# Side-chain replacements in a minibinder against archaeal thioredoxin

The surface covered by this 94-residue minibinder lay around the WCGPC active-site motif of an archaeal thioredoxin. It consisted of loops bearing tryptophan and aliphatic side chains, bordered by helical arginines and an acidic stretch.

Target sequence: MVTELNESTFDQFVESNKIAIIDCWAPWCGPCRRMGPIIDEVAEELAGKVGVAKLNTDENQGIAVRFQINAIPTLLVFKDNILVQALVGLRPKESIIEFINTL

Starting binder: SMSAKEIKKLFEEFIKFMEERDDEEEKLKAAKKFFERVKSEALETDDQEVIKVLREQLKELSYQLGEDPEINRMMFSVHRNKKISKKFKKWLNQ

Backbone model:
């Protein structure tokens, strides 16, 4: 299950999960539309191991500034409440899972 | 300032230019000029039809060329502009 975050729920989500993956998107973004199903599949395959959520950057521009997001889709990957990687661009499920398995 | 019809033509010509070229430096220069023009038109216009067309054309451009990293960054920059974002949101809330 993939939660939609906002600026008031973002920090708690990252803190509550050993590994957190945040799909940063916007409604106007063509490639983000293709990333959605991919991140849903990642959430299912890694259920119980990682927290997966989405963040609309148009509605949460403070988060985009805070993490220096300048392109979307971008996956923000946290481990132990520390940003370990921003994965920029559309990418297949296998690429995402492979990266997560290196953490 | 450009009419709605002229905006559509501008986008069509840009997409065609990008599809016909293989030289990445030439394409980057064209993209920078194109997005500077789009941002300027979006900031200057109060015409609701032009605003609607700009928003729709930017969305379509993202579907067609948005996997290009430089196009993606320039698109994001347009949408982060507070004045432009406010105009686009006003239209969406009709």
């Amino acid at each position: 299950m993939v939660t939609e975050l906002n600026e008031s729920t973002f920090d708690q989500f990252v803190e509550s999960n050993k590994i957190a993956i945040i799909d940063c998107w916007a409604p106007w973004c063509g490639p983000c539309r293709r990333m959605g199903p991919i991140i849903d599949e990642v959430a299912e395959e890694l259920a119980g191991k990682v927290g997966v959520a989405k963040l609309n950057t148009d509605e949460n521009q403070g988060i985009a500034v805070r993490f220096q997001i300048n392109a979307i889709p971008t996956l923000l990957v946290f481990k132990d409440n520390i940003l370990v990687q921003a994965l920029v661009g559309l990418r297949p499920k296998e690429s995402i899972i492979e990266f997560i398995n290196t953490l | 300032s450009m009419s709605a019809k002229e905006i559509k033509k501008l986008f069509e010509e840009f997409i065609k230019f990008m599809e016909e070229r293989d030289d990445e430096e030439e394409k980057l220069k064209a993209a920078k000029k194109f997005f500077e023009r789009v941002k300027s038109e979006a900031l200057e216009t109060d015409d609701q039809e032009v605003i609607k067309v700009l928003r729709e054309q930017l969305k379509e451009l993202s579907y067609q060329l948005g996997e290009d990293p430089e196009i993606n960054r320039m698109m994001f920059s347009v949408h982060r502009n507070k004045k432009i974002s406010k105009k686009f949101k006003k239209w969406l809330n009709q």

All structures and outcomes here were computed with a structural model, and remain plausible predictions that no measurement has checked.

Initially, binder helices 3 and 4 met target W28, the loop between them reached target P31 and R34, and helix 5 touched target D58 and E59. Each trial was compared with the parent sequence, the best design up to that point.

## Trial 1: R to Y at position 55

Predicted binding became much stronger, and the replacement was carried forward. Binder R55, in helix 3, had made no lasting contact, whereas the tyrosine lay against target W28. An aromatic ring probably suited that broad indole better than a flexible, charged chain.

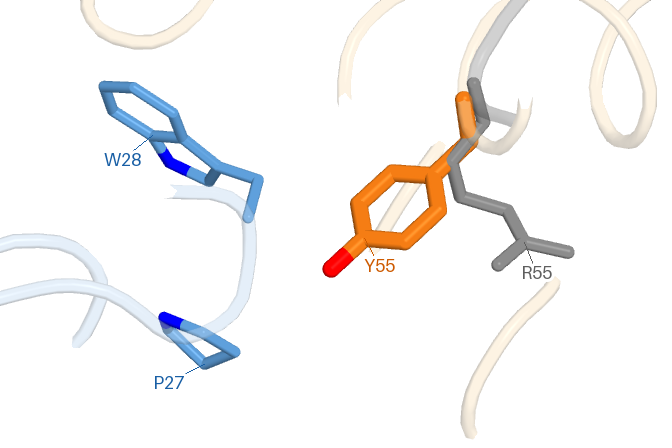
R to Y at position 55 near target P27 and W28, with the old side chain gray, the new one orange and target residues blue. In every panel, a dashed line is a polar contact in that particular model; a bond that most other predictions lack is treated as absent in the text.

## Trial 2: Y to I at position 55, S to K at 62, G to E at 66

This set was predicted to destabilize the complex greatly and was dropped. In the parent sequence, Y55 met target W28, S62 hydrogen-bonded to the target G30 backbone, and G66 grazed target P31. The variant could not be placed reliably, so crowding by the longer lysine and glutamate was only a possibility.

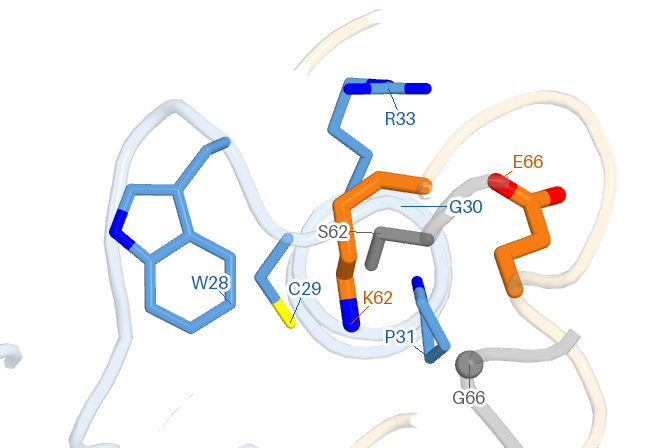
S to K at position 62 and G to E at 66, near target W28, G30 and P31.

## Trial 3: S to N at position 62, G to I at 66, R to H at 80

Predicted binding was far weaker, and the parent sequence stayed. Binder S62 had fitted against target W28 and C29, while G66 and R80 only brushed the target. Losing the serine may have mattered, but no dependable bound structure emerged to show it.

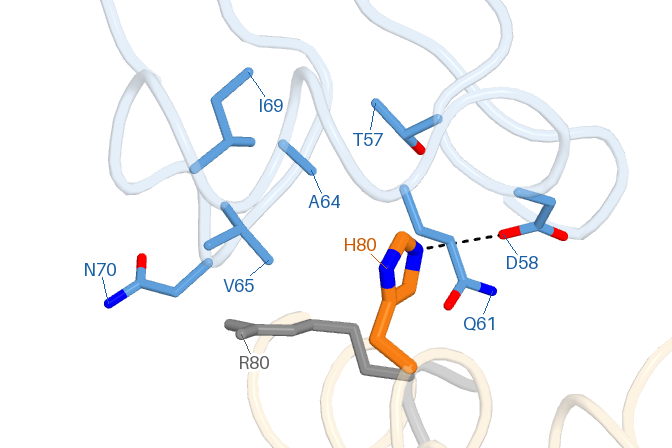
R to H at position 80, near target Q61, V65 and I69.

## Trial 4: G to I at position 66, R to A at 80

The predicted effect was negative, and neither replacement was kept. Binder I66 settled on target P31, but neighbouring E67 lost both its own P31 contact and its salt bridge to target R34. The added bulk may have displaced the loop. Binder A80 merely skimmed target Q61.

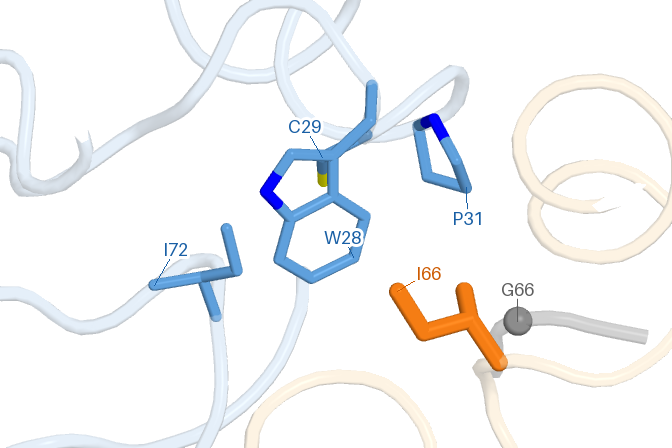
G to I at position 66, near target P31 and I72.

## Trial 5: Y to F at position 55

Removing the hydroxyl was predicted to be very harmful, so tyrosine remained. Unlike Y55, binder F55 held no stable contact with target W28. Aromaticity alone seemed insufficient; the extra reach or polarity of tyrosine may have helped seat the ring.

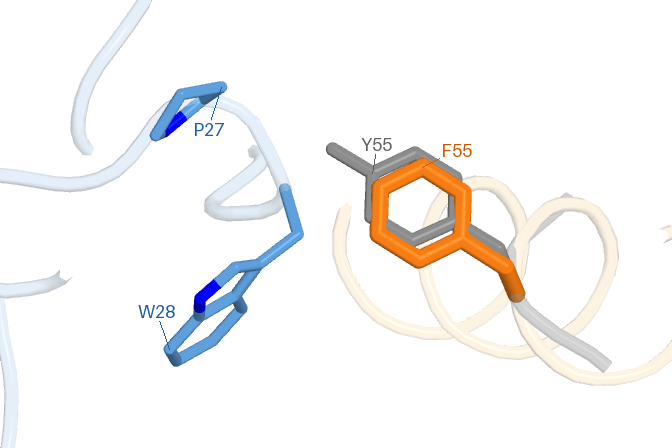
Y to F at position 55, beside target P27 and W28.

## Trial 6: G to A at position 66, F to I at 76, R to E at 80

These replacements sharply weakened predicted binding and were discarded. Binder F76, in helix 4, had spanned target W28 and the loop from I69 to I72. A β-branched isoleucine might fit there poorly, though the variant had no trustworthy placement and its replacements could not be judged separately.

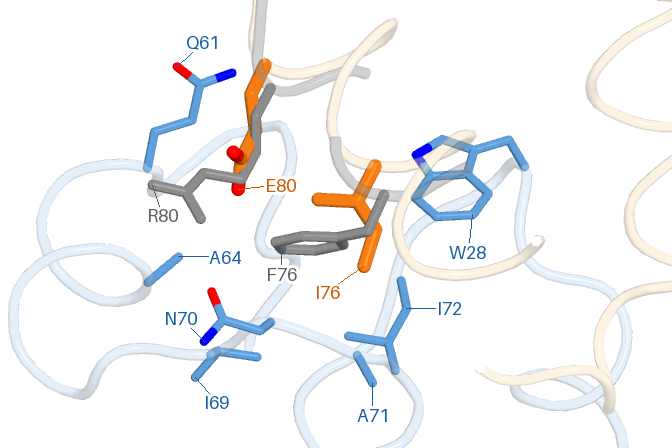
F to I at position 76 and R to E at 80, near target W28, Q61 and I69.

## Trial 7: K to L at position 59, R to K at 80, S to T at 85

The predicted effect was strongly negative, leaving the parent sequence in place. Binder L59 still met target W28, and K80 stayed peripheral. In helix 5, T85 exchanged the serine's hydrogen bond to target Q61 for contact with D58, while binder Y63 lost its packing against target R33. Either loss could have contributed.

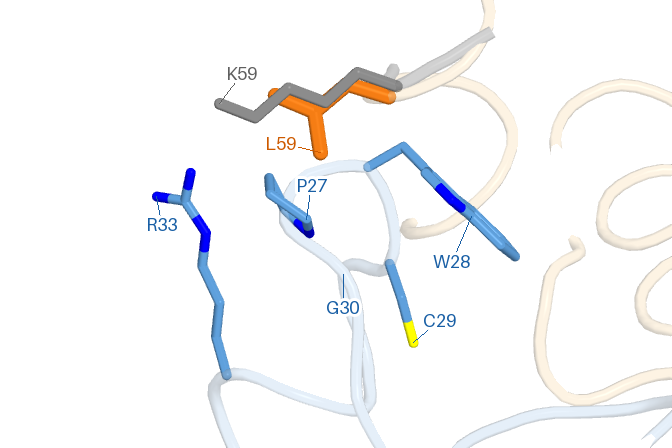
K to L at position 59, near target W28 and R33.

## Trial 8: H to E at position 79

Glutamate was predicted to destabilize the complex severely and was rejected. Binder H79, in helix 4, had both touched and hydrogen-bonded to target W28. The variant's binding geometry was uncertain, but a carboxylate would probably be costly to bury against an indole.

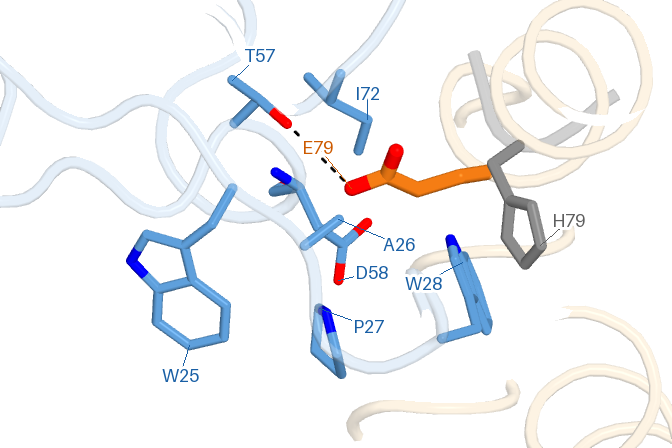
H to E at position 79, near target W28, T57 and D58.

## Trial 9: K to M at position 59

Predicted binding was weaker, so lysine stayed. Both side chains rested on target W28, and binder Y63 even gained a hydrogen bond to target R33. The contacts did not explain the decline.

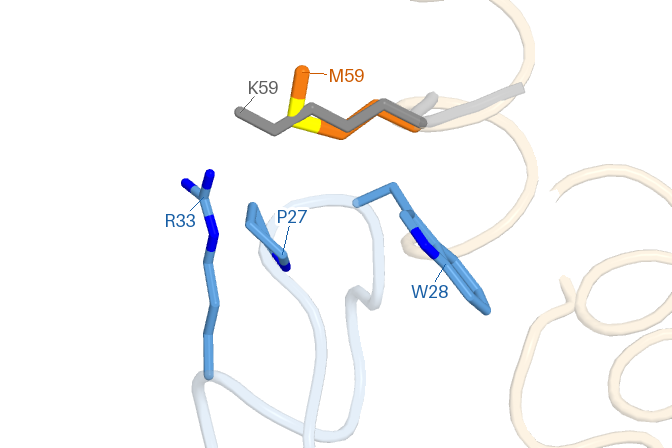
K to M at position 59, beside target W28 and R33.

## Trial 10: E to R at position 67, F to Y at 76, H to E at 79

Together these were predicted to be very harmful, and none was retained. No reliable complex emerged. Binder E67 had paired with target R34, which an arginine would likely repel, but E79 had already caused a large predicted loss alone.

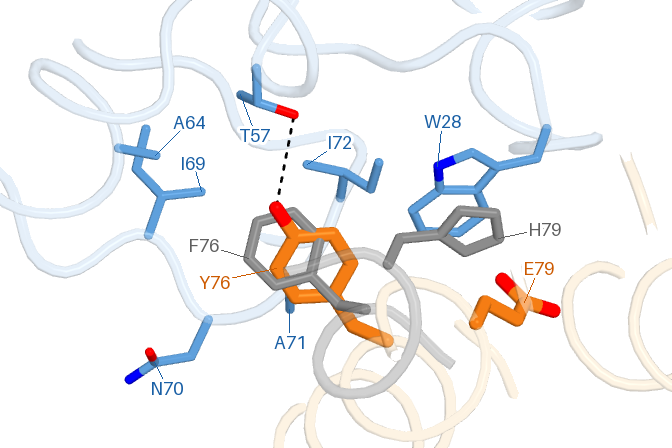
F to Y at position 76 and H to E at 79, near target W28 and I69.

## Trial 11: M to I at position 75, V to A at 78, H to F at 79

This combination was predicted to be harmless, without displacing the parent sequence. Binder I75 and F79 both maintained contact with target W28, and position 78 stayed out of the interface. The histidine's hydrogen bond disappeared, suggesting that a ring at 79 mattered more than that bond.

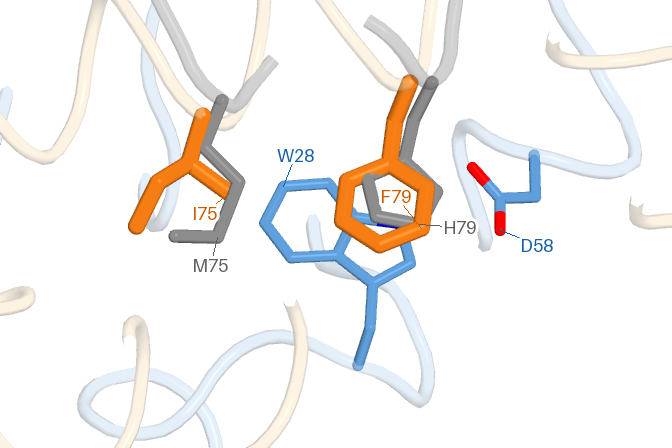
H to F at position 79 and M to I at 75, near target W28 and D58.

## Trial 12: R to Q at position 73, M to L at 75

Predicted binding hardly changed, and the parent sequence stood. Binder Q73, like the arginine, only grazed the target loop around N70. Binder L75 touched target W28 more lightly than methionine had, hinting at some tolerance there.

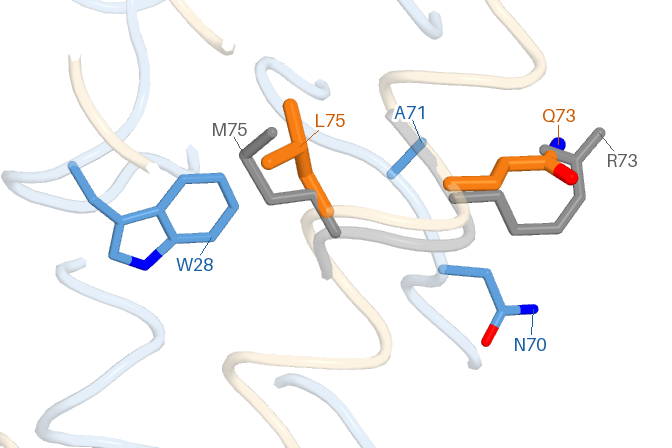
M to L at position 75 and R to Q at 73, near target W28, N70 and A71.

## Trial 13: S to N at position 1, A to V at 4, K to R at 89

The predicted effect was neutral, and the replacements were not adopted. Binder positions 1 and 4 had no persistent target contact before or after. Binder R89 gave up the lysine's salt bridge to target E59 and only brushed D58 and Q61, so that bridge seemed dispensable.

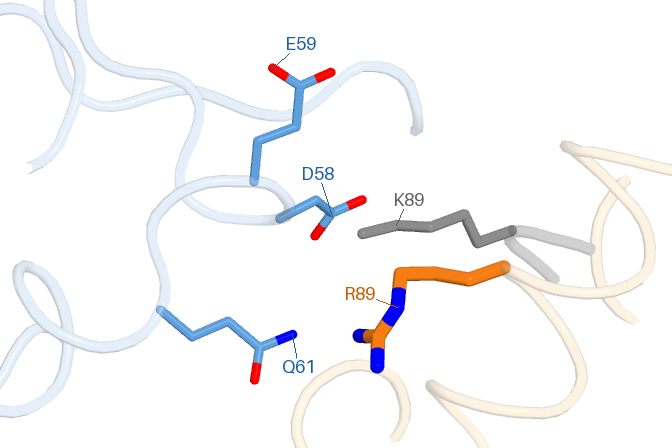
K to R at position 89, near target D58, E59 and Q61.

## Trial 14: M to I at position 75, F to L at 76

The pair was predicted to stabilize the complex and entered the parent sequence. Binder I75 stayed on target W28, while L76 preserved the phenylalanine's contacts except with target I69. Binder Y63 gained a hydrogen bond to target R33. Helix 4 may have seated more comfortably, but neither replacement could be credited alone.

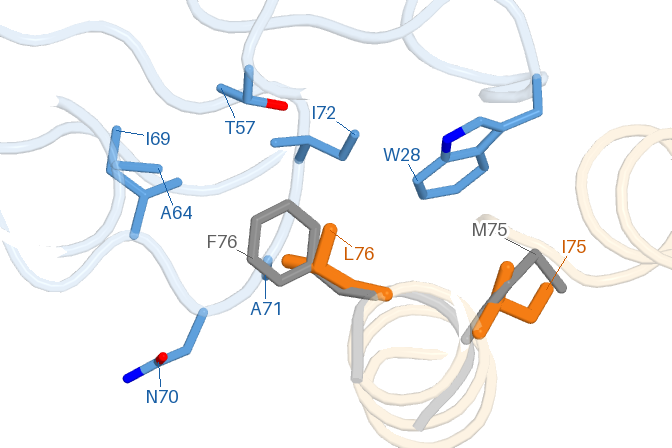
F to L at position 76 and M to I at 75, near target W28 and I69 to I72.

## Trial 15: E to K at position 44, Y to W at 55, R to M at 80

Predicted binding grew stronger, and all three were carried forward. Binder W55 remained against target W28, and K44, in helix 2, lay outside the interface. Binder R80 had hydrogen-bonded to the target I69 backbone; M80 instead nestled against target Q61 and A64. Binder L76 also reached target I69, and H79 gained a backbone hydrogen bond with target Q61. The larger ring, a closer fit of helix 4, or both could account for the gain.

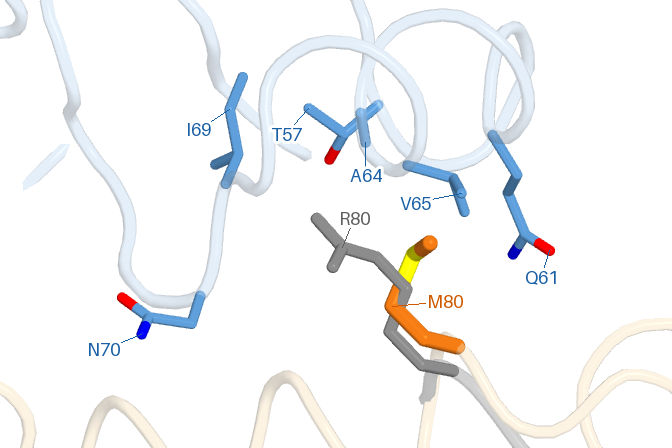
R to M at position 80, near target Q61, A64 and I69.

## Trial 16: L to I at position 76

This replacement was predicted to be harmful, so leucine was retained. Binder I76 lost target I69 while keeping the other contacts. Branching nearer the backbone probably shortened its reach across the hydrophobic patch.

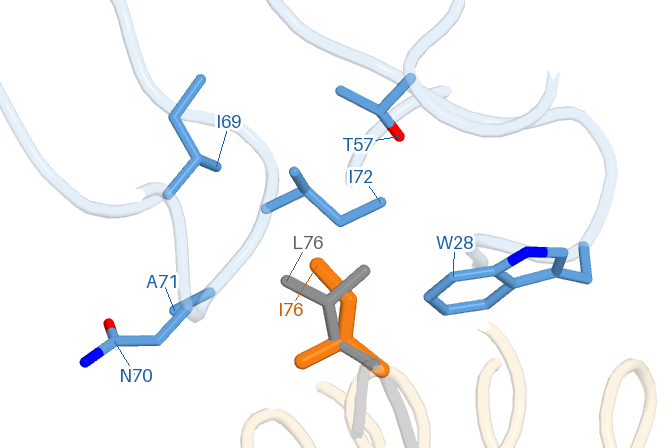
L to I at position 76, near target W28, I69 and I72.

## Trial 17: W to M at position 55, K to F at 59

Much weaker binding was predicted, and the pair was dropped. Binder W55 and K59 had both leaned on target W28. Moving the ring one helical turn along apparently failed to substitute, although the variant's position was too uncertain to say why.

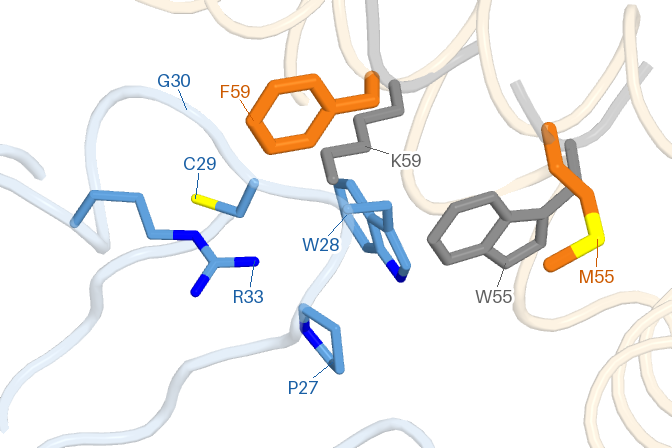
K to F at position 59 and W to M at 55, near target W28 and R33.

## Trial 18: K to E at position 59, L to F at 76, H to F at 79

Predicted binding stayed about level, and the parent sequence was kept. Binder E59 held on to target W28 and formed a salt bridge with R33. Binder F76 additionally reached target T57, while F79 lost the hydrogen bond to W28 but still covered it. Gains and losses may have cancelled.

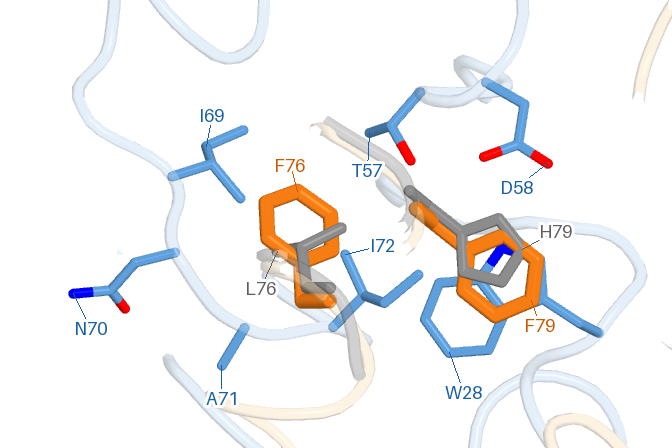
L to F at position 76 and H to F at 79, near target W28, T57 and I69.

## Trial 19: E to Q at position 67, N to I at 72

The predicted effect was large and negative, and both were rejected. Binder Q67 lost the glutamate's contact with target P31 and its salt bridge to R34. Binder N72 had hydrogen-bonded to the backbone of target I72; isoleucine touched that residue and P31 but could not supply the bond. Binder Y63 and L76 also left target C29 and I69, respectively, suggesting that the polar contacts had helped align the interface.

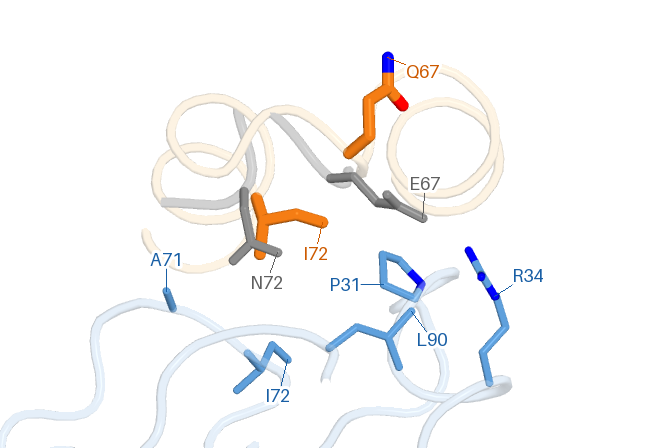
N to I at position 72 and E to Q at 67, near target P31, R34 and I72.

## The resulting design and the target's preferences

The best design came from trial 15, with far stronger predicted binding than the start. It carried E to K at position 44, R to W at 55, M to I at 75, F to L at 76 and R to M at 80.

Final binder: SMSAKEIKKLFEEFIKFMEERDDEEEKLKAAKKFFERVKSEALKTDDQEVIKVLWEQLKELSYQLGEDPEINRMILSVHMNKKISKKFKKWLNQ

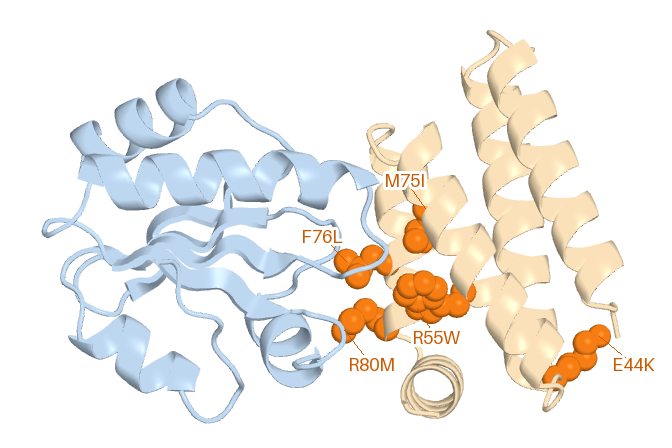
The final complex, with the target pale blue, the binder pale orange and side chains differing from the start as orange spheres.

Above all, the predictions favored surrounding target W28. On the binder, that meant tyrosine or tryptophan at 55, a hydrophobic side chain at 75, histidine or phenylalanine at 79, and leucine or phenylalanine at 76 to bridge to the target's I69 to I72 loop. Lysine suited position 59, with glutamate tolerated in one combination.

Less certainly, because these positions changed only in groups, the predictions favored a small serine at 62, glycine at 66, glutamate at 67 facing target R34, asparagine at 72 bonding to the target backbone, and methionine at 80. They argued against phenylalanine at 55, methionine at 59, isoleucine at 76 and glutamate at 79, each of which weakened predicted binding by itself.